The target is the KANL3/Tex30 alpha/beta hydrolase-like domain-containing protein.

Target sequence: MEVYTTKGGNTDSGPILVLAHGAGAPADSPFMIRLAESLAAQGVTTVRFEFPYMARRRKDGKKRPPDRQPKLLEHYEQVIAEVMAGSLSGRPLFIGGKSMGGRMASLLAADPRLEGRFNGVVCFGYPFHPPGKMDRWRIDHFPAVCCPVLVVQGTRDPFGKPDEVSERVASFKRLQLSWLEGGNHDFLPLAKQPESQEELIQQAAESAASFMGMH

Starting binder sequence: LDENFVDTVSSDKTIKEFQEVAATKSGKKALKAFKTFSDDEQKEFAQKAIATLQDPKKKSLTVKVKSGTFTFNRTEIMLLIVAFLFENYV

In silico complex, binder last:
Amino acid sequence: MEVYTTKGGNTDSGPILVLAHGAGAPADSPFMIRLAESLAAQGVTTVRFEFPYMARRRKDGKKRPPDRQPKLLEHYEQVIAEVMAGSLSGRPLFIGGKSMGGRMASLLAADPRLEGRFNGVVCFGYPFHPPGKMDRWRIDHFPAVCCPVLVVQGTRDPFGKPDEVSERVASFKRLQLSWLEGGNHDFLPLAKQPESQEELIQQAAESAASFMGMH
Amino acid sequence: LDENFVDTVSSDKTIKEFQEVAATKSGKKALKAFKTFSDDEQKEFAQKAIATLQDPKKKSLTVKVKSGTFTFNRTEIMLLIVAFLFENYV
């Protein structure tokens, strides 16, 4: 299994985030690298991996639809087990990801077989619904998640905006929302906004690190 | 929409173009047809469609499914792949 480890700054006891990529981009995309580096500056160690369809694309260059959900979840669980069997064992364990990757992490955390395994879930740009499809929400598993969940979301994210999301998740006592003003699904701000994408990613990393116990 | 749309499926550009194409007469017809496909037929279509878009010589894709035989041009193929990804994965 190949992984990309970004060590949290000057700590051997900080939290570990096993961080999944989104549907279209690999584990070393600019977004994923920037997020991992920003989390490391906050003392969070990230371990990035690729789902089988993306690892296969890396080897042969051929684009494919993502693996089906059972295969995504099985692989993610295997990666987590291998990571925590190594030198990172005993550290606080968080799982999460970008978009699809975050949704897979939240589904793992809702699995009764894995109850108690995770200190929390962090979703970066959660795909609450397909754009324009307000009757197709992807939130029914959250009541089964027994650990804290943080969702860091751009306020312009077409997969879930504040007015659409806030009431729908209000009853999920373990779910926290952190809004990135002006950010879209990739945390890209409006052109006339003073923040850069890098600054919105930095804000996301700061919120996530605080959630994971770093101050 | 371009052939690298899988890499940028969640970008503002791809989402805007998807919504614009989906609103056309051709897009509505293609989406209506695609809704008649079973889950397995949609997955098989997505695989063939991505392969079709990677070959610039191919201008269309014809598929035979339980509900009929359908031919989609490259724009309709891109639309349907994006719809499939939004529904199932993103």
């Amino acid at each position: 299994m190949e992984v990309y480890t970004t060590k949290g700054g000057n700590t051997d006891s900080g939290p570990i985030l096993v961080l999944a990529h989104g549907a279209g981009a690999p584990a070393d995309s600019p977004f994923m690298i920037r997020l991992a580096e920003s989390l490391a500056a906050q003392g969070v160690t990230t371990v990035r991996f690729e789902f089988p369809y993306m690892a296969r694309r890396r080897k042969d260059g051929k684009k494919r639809p993502p693996d089906r959900q059972p295969k995504l979840l099985e692989h993610y669980e295997q990666v987590i087990a291998e990571v925590m069997a190594g030198s990172l064992s005993g550290r606080p364990l968080f799982i999460g990801g970008k978009s699809m990757g975050g949704r897979m992490a939240s589904l793992l955390a809702a699995d009764p077989r894995l109850e108690g395994r995770f200190n929390g879930v962090v979703c970066f740009g959660y795909p609450f619904h397909p754009p324009g499809k307000m009757d197709r929400w992807r939130i029914d598993h959250f009541p089964a998640v027994c650990c804290p969940v943080l969702v860091v979301q751009g306020t312009r994210d077409p997969f879930g905006k504040p007015d659409e999301v806030s009431e729908r998740v209000a009853s999920f006592k373990r779910l926290q929302l952190s809004w990135l003003e002006g950010g879209n699904h990739d945390f890209l701000p409006l052109a006339k906004q003073p923040e850069s994408q890098e600054e919105l990613i930095q804000q996301a990393a700061e919120s996530a690190a605080s959630f994971m116990g770093m101050h | 929409l371009d052939e690298n749309f899988v890499d940028t499926v969640s970008s503002d550009k791809t989402i805007k173009e998807f919504q614009e194409v989906a609103a056309t007469k051709s897009g509505k017809k293609a989406l209506k047809a695609f809704k008649t496909f079973s889950d397995d037929e949609q997955k098989e279509f997505a695989q063939k469609a991505i392969a079709t878009l990677q070959d610039p010589k191919k201008k269309s894709l014809t598929v035979k499914v339980k509900s009929g035989t359908f031919t989609f041009n490259r724009t309709e193929i891109m639309l349907l792949i994006v719809a499939f990804l939004f529904e199932n994965y993103v």

However plausible they seem, the structures and binding effects described here are computed predictions, not measurements.

## Variant 1: N4→E

Would N4→E in the binder be considered an affinity-maturing change?

No, it is predicted to erode affinity severely. In the binder's first helix, N4 hydrogen-bonds to target K63. Glutamate might seem a natural partner for lysine, but the variant cannot be placed reliably on the target, so the cause is unclear. The starting design remains the parent sequence, the best so far and the basis for the next variant.

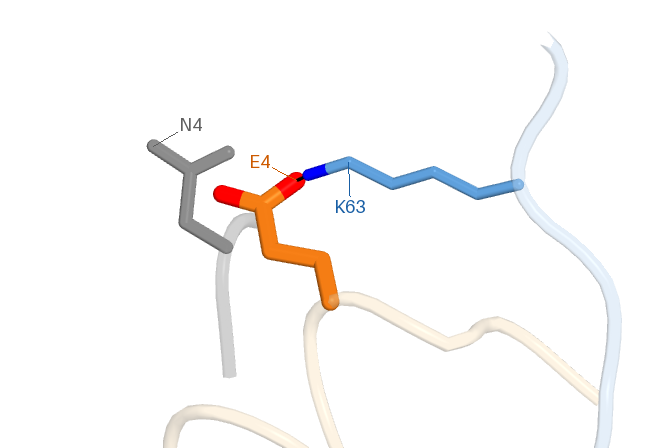
Close-up of N4→E, with the old side chain in gray, the new one in orange and target K63 in blue. Each close-up shows one of several predicted models, with close polar atoms joined by dashes; the discussion ignores those that don't recur across predictions.

## Variant 2: D12→V/D40→I

Can I order D12→V/D40→I without worrying about losing binding?

No, predicted binding drops sharply. Binder D12 forms a salt bridge with target R156 and a hydrogen bond with N184, while binder D40 pairs with target R68. Hydrophobic side chains can make none of these bonds, and no trustworthy bound structure emerges. Either substitution, or both, could be responsible.

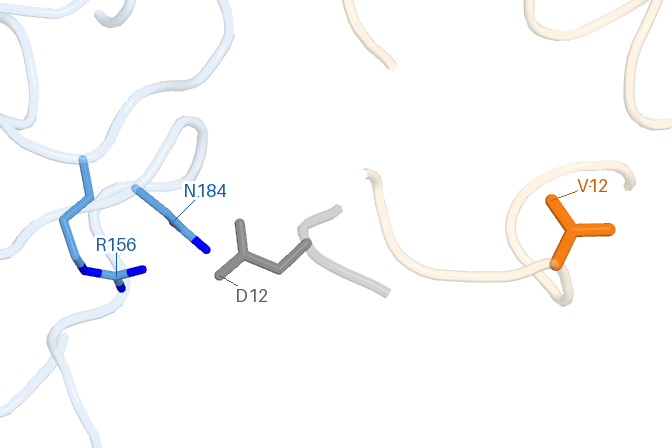
D12→V near target R156 and N184, with the variant laid onto the earlier design's pose.

## Variant 3: I15→R

Does I15→R leave the binder binding the target better or worse than the parent sequence?

Far worse, by prediction. In the binder's second helix, I15 rests against target P131, P158 and F159. A long, charged arginine probably suits this nonpolar patch poorly, although the variant's placement is too uncertain to show how.

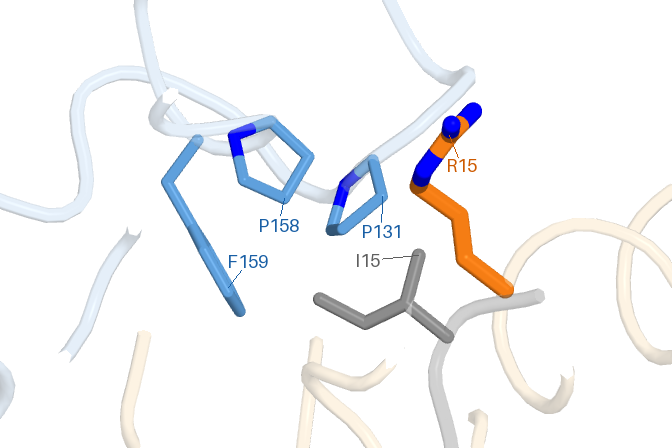
I15→R beside target P131, P158 and F159.

## Variant 4: Q47→E/A83→E

In short, what is the expected effect of Q47→E/A83→E on binding?

It is expected to enhance binding, and this variant becomes the parent sequence. Binder position 47 lies against target P65 both before and after. In the fifth helix, A83 has no lasting contact, whereas E83 forms a salt bridge with target K133. Extra negative charge plausibly suits a site rich in lysine and arginine, but neither substitution can be credited alone.

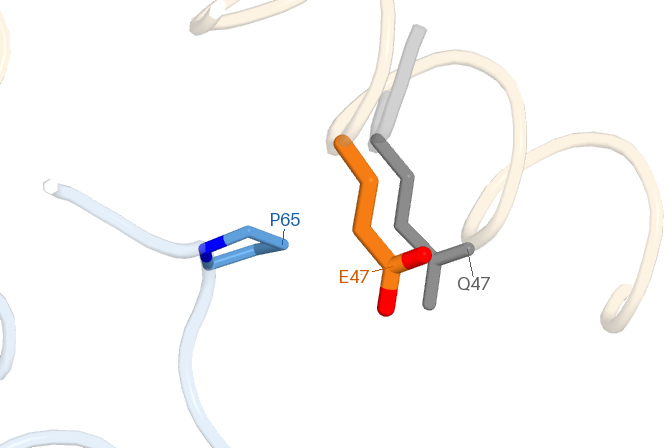
Q47→E next to target P65.

## Variant 5: S11→T/D12→Y

Is it true or false that S11→T/D12→Y binds less well than the parent sequence?

True, it is predicted to bind far less well. Binder S11 only grazes target D186, and T11 gains a backbone hydrogen bond to it. Y12 still touches target N184 but loses aspartate's hydrogen bond there and its salt bridge with R156. Binder Y89 also leaves target M100. The lost polar bonds are a likely cause, though the two substitutions are not separated here.

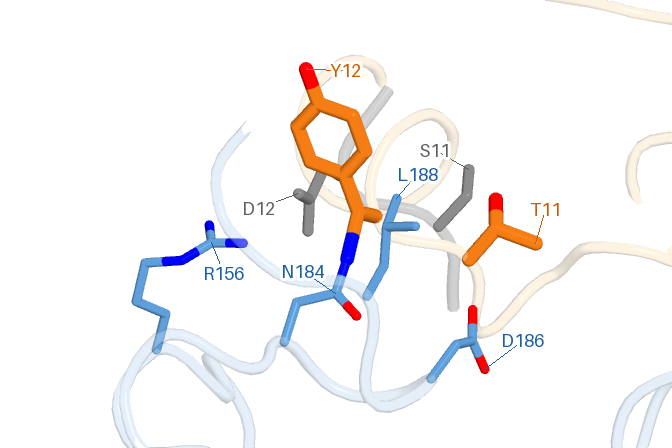
S11→T/D12→Y with target R156, N184, D186 and L188.

## Variant 6: D12→T

Does the D12→T variant hold on to the target more tightly?

Seemingly not; its modelled grip loosens greatly. Threonine keeps a hydrogen bond to target N184, but loses the packing against it and the salt bridge with R156. This single substitution suggests that hydrogen bonding is not enough at binder position 12, and that the negative charge matters.

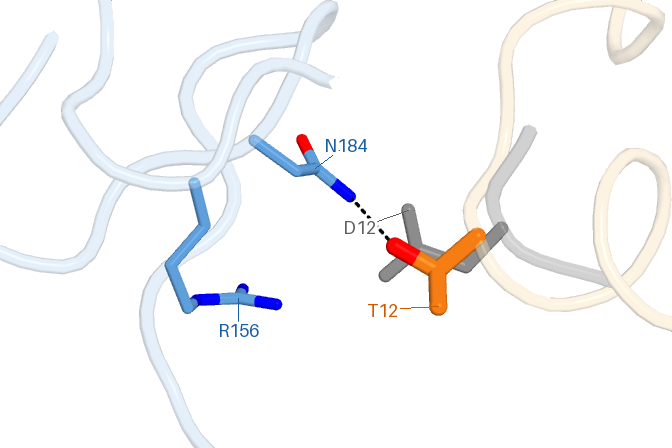
D12→T beside target R156 and N184.

## Variant 7: F5→A

Would F5→A count as an affinity-maturing change?

Yes, it matures predicted affinity and joins the parent sequence. Neither phenylalanine nor alanine at this first-helix position makes a persistent target contact. Elsewhere, binder Q54 gains contact with target K62 and a hydrogen bond to the K63 backbone, while binder Y89 loses contact with target D67. The smaller side chain may let the helices settle differently, but no direct contact explains the gain.

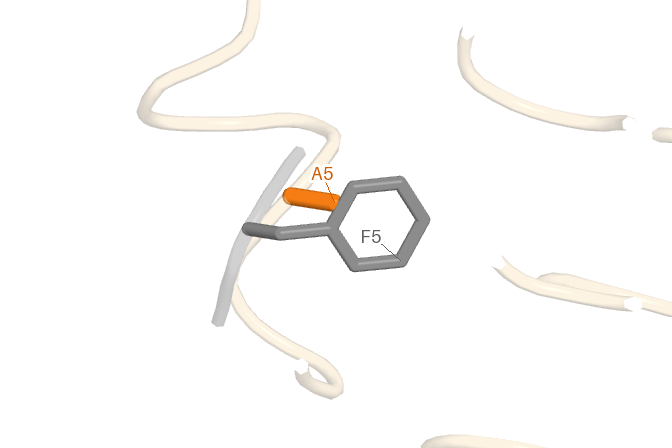
F5→A, with no target residue close enough to be drawn.

## Variant 8: F84→D

Can I order F84→D without fear of losing binding?

Yes, predicted binding holds steady, though the substitution is not carried forward. Binder F84 only brushes target P65, and D84 has no stable partner. Binder D39 and Y89 gain backbone hydrogen bonds to target R68 and R103 respectively, while binder Q54 and Y89 lose their packing against target K62 and M100. Position 84 appears to contribute little directly.

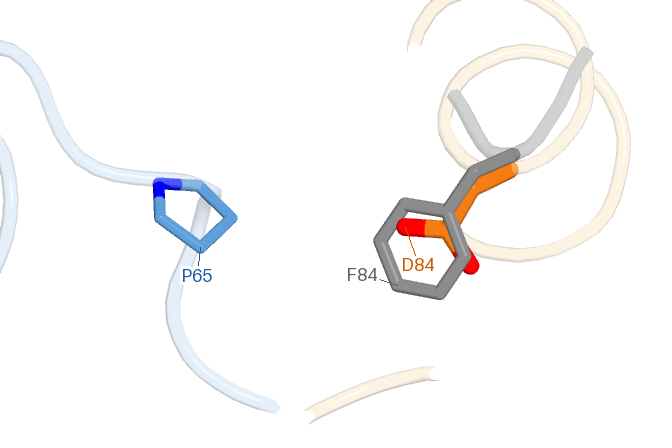
F84→D near target P65.

## Variant 9: S10→R/Y89→E

Can you tell me whether S10→R/Y89→E binds better or worse than the parent sequence?

Much worse, as computed. Binder S10 touches target H185 and hydrogen-bonds to D186. Arginine reaches F159 as well and forms a salt bridge with D186, but brings its positive charge close to target K98.

Binder Y89 nestles against target P66, L72 and M100, whereas glutamate lies against P127 and R138 instead. Binder N88 also loses its backbone hydrogen bond to target R103. Charge repulsion, lost hydrophobic packing or both could account for the drop.

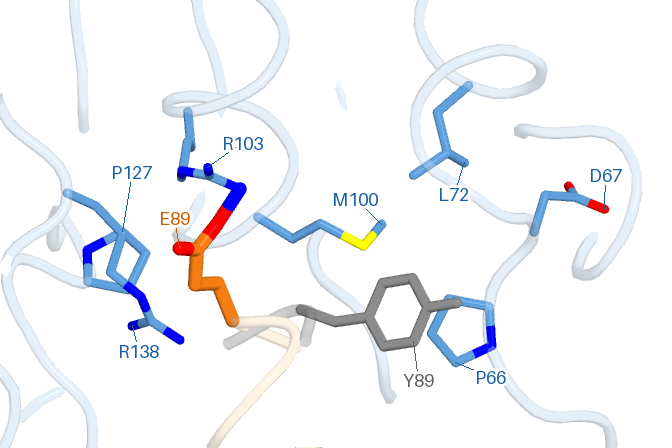
Y89→E among target P66, D67, L72, M100, R103, P127 and R138.

## Variant 10: E87→F

Briefly, what effect is E87→F expected to have on binding?

Essentially none is expected, and the parent sequence stays. Binder E87 forms salt bridges with target K133 and R136. Phenylalanine gives these up but leans on R136 and preserves the backbone hydrogen bond to target R138. Binder E83 also loses its bridge to K133, and binder Q54 its contact with target K62. The new packing may compensate, or these salt bridges may simply add little.

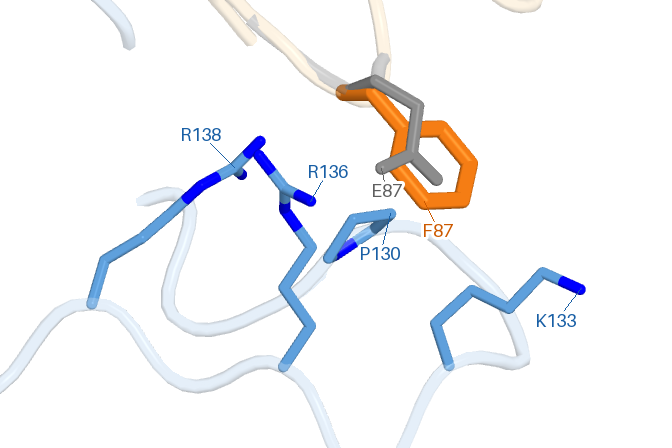
E87→F with target P130, K133, R136 and R138.

## Variant 11: D12→N

True or false: with D12→N, binding falls below that of the parent sequence?

True, predicted binding is weaker. Asparagine is about the size of aspartate but uncharged. It stays against target N184, yet loses the hydrogen bond to it and the salt bridge with R156. Binder Q54 also lets go of target K62 and K63. Since even this close substitute falls short, the carboxylate is probably what position 12 needs.

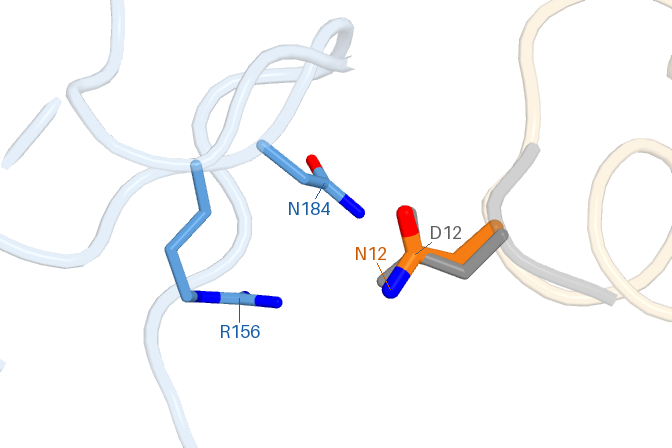
D12→N beside target R156 and N184.

## Variant 12: D7→N

Does the D7→N variant grip the target more tightly?

Apparently not; its predicted hold is far looser. From the binder's first helix, D7 forms salt bridges with target R57 and K63. Asparagine hydrogen-bonds to R57 and still touches K63, but cannot pair with their charges. Binder Q54 loses its contacts with target K62 and K63 too. These basic residues seem to call for an acidic partner at position 7.

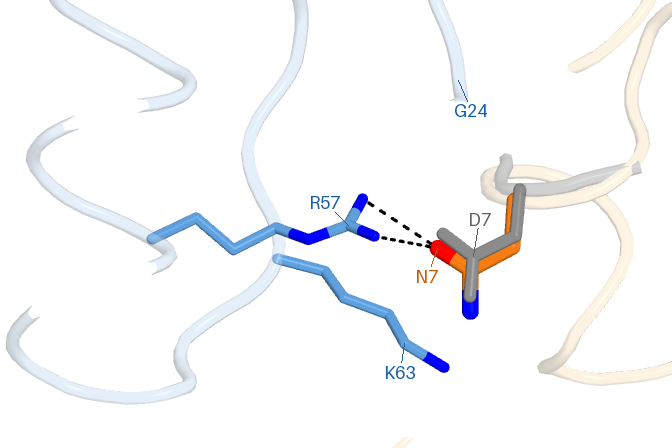
D7→N with target G24, R57 and K63.

## Variant 13: S10→T

Is S10→T an affinity-maturing change?

No, computed affinity stays flat, and the parent sequence keeps serine. Both residues touch target H185 and hydrogen-bond to D186, so this binder loop seems to have room for an extra methyl group. Binder Y89 gains hydrogen bonds to target P66 and R103, while binder Q54 loses its hold on target K62 and K63.

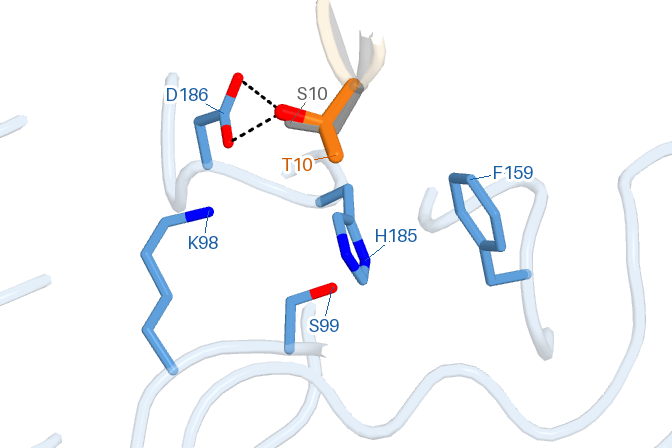
S10→T among target K98, S99, F159, H185 and D186.

## Variant 14: N4→Y

Could I order N4→Y and count on keeping binding?

No, binding is predicted to drop. Tyrosine loses asparagine's hydrogen bond to target K63 and finds no lasting contact in return. Binder Q54 also parts from target K62 and K63. Together with N4→E, this suggests that a compact, neutral amide suits the position better than a longer side chain.

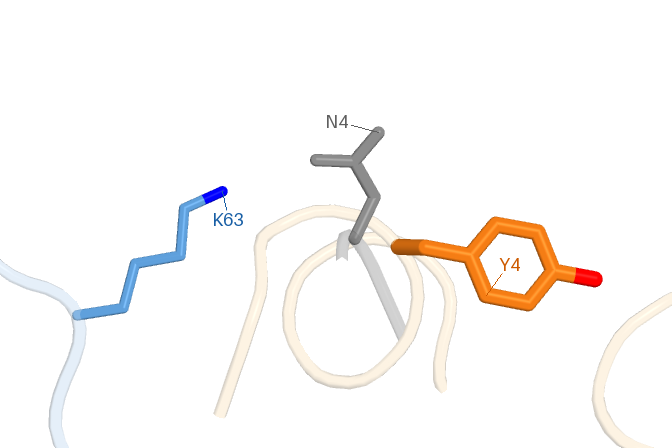
N4→Y near target K63.

## Variant 15: K43→Y

Can you tell me whether K43→Y leaves the design binding the target better or worse than the parent sequence?

Better, by prediction, and it is carried forward. In the binder's fourth helix, K43 lies against target P65 and R68, putting two positive charges close together. Tyrosine keeps both contacts, removes the charge and adds a hydrogen bond to the backbone of target P66. Binder Y89 gains hydrogen bonds to the target backbone at P66 and D67, although binder Q54 loses contact with target K62. Reduced repulsion and the new bonds probably both help.

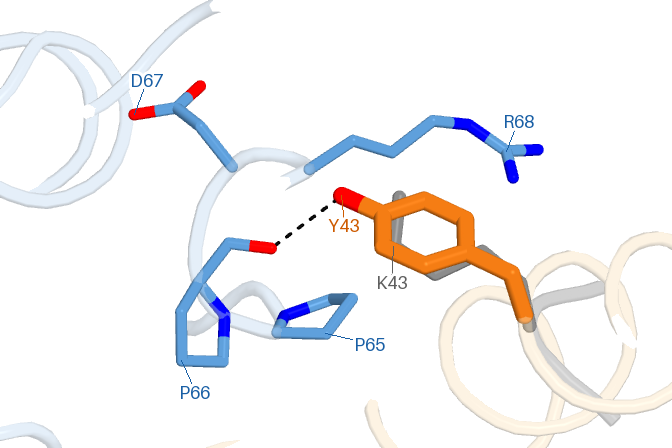
K43→Y alongside target P65, P66, D67 and R68.

## Variant 16: E83→Y

For a short report, what is the expected effect of E83→Y?

It is expected to leave binding about the same, so the parent sequence keeps E83. The salt bridge with target K133 gives way to a glancing contact, and binder K35 now sits near that like-charged lysine. The bridge therefore seems dispensable, which cautions against crediting it for the gain from Q47→E/A83→E.

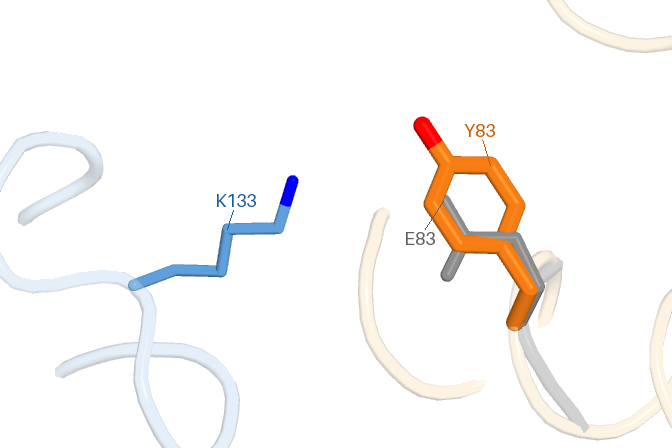
E83→Y near target K133.

## Variant 17: E83→D/F86→R

True or false: E83→D/F86→R binds less well than the parent sequence?

False; it is predicted to bind about as well, though it is not adopted. The shorter D83 scarcely reaches target K133. Binder F86 rests on target P131 and F159; arginine loses F159 but stays on P131 and hydrogen-bonds to its backbone. The backbone hydrogen bond to target R138 survives.

Elsewhere, binder S10 gains contact with target F159 but loses its bond to D186, and binder N4 loses its bond to target K63. These gains and losses may roughly cancel.

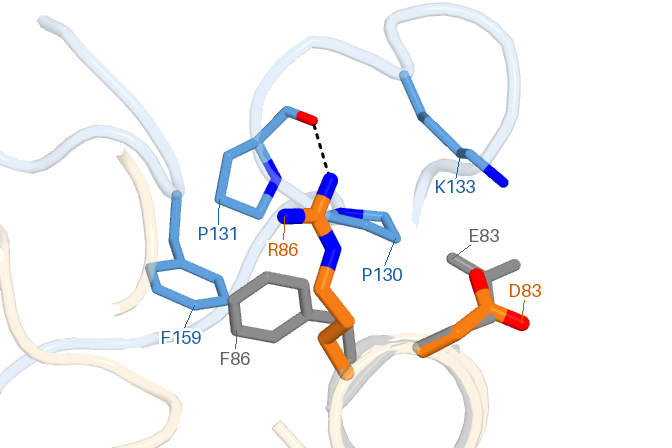
E83→D/F86→R with target P130, P131, K133 and F159.

## Variant 18: Q54→E

Does the Q54→E variant hold the target more firmly?

Seemingly not; its modelled grip stays similar, and Q54 is retained. Both side chains touch target K63 and hydrogen-bond to its backbone, and binder E3 gains a backbone hydrogen bond to the same lysine. E54 forms no salt bridge, which may be why its charge brings no benefit.

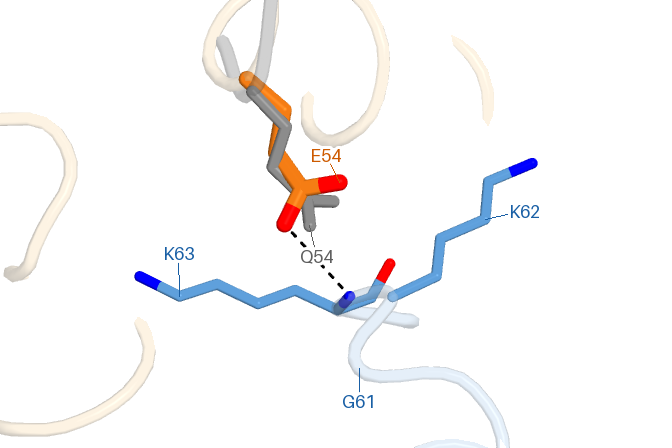
Q54→E beside target G61, K62 and K63.

## What the target wants from a binder

The best design overall carries F5→A/K43→Y/Q47→E/A83→E. It is predicted to bind far better than the starting design, and its interface is modelled with confidence.

Final binder sequence: LDENAVDTVSSDKTIKEFQEVAATKSGKKALKAFKTFSDDEQYEFAEKAIATLQDPKKKSLTVKVKSGTFTFNRTEIMLLIVEFLFENYV

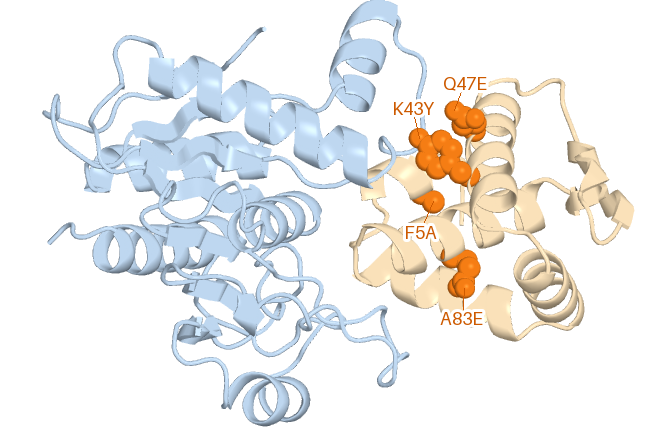
The whole final complex, with the target in pale blue, the binder in pale orange and the side chains that differ from the start as orange spheres.

The predictions favor precisely placed negative charge against this basic site: aspartate at binder position 7 for target R57 and K63, and at position 12 for target R156 and N184. Even asparagine falls short at both. Charge seems to matter less at binder positions 54, 83 and 87. Binder D40 pairs with target R68, but is never changed alone.

They also favor nonpolar and aromatic side chains against the target's proline-containing loops. Binder I15 covers target P131, P158 and F159, while binder Y43 combines packing on target P65 and R68 with a hydrogen bond to the P66 backbone. Binder Y89 makes similar use of its ring around target P66, L72 and M100, though its contribution is not isolated. Small residues fare well elsewhere in the binder: asparagine at 4, alanine at 5, and serine or threonine at 10.

The predictions argue against neutralizing binder D7 or D12, enlarging N4, putting arginine at position 15, or combining S10→R with Y89→E. They also prefer tyrosine to a positively charged lysine at position 43, beside target R68.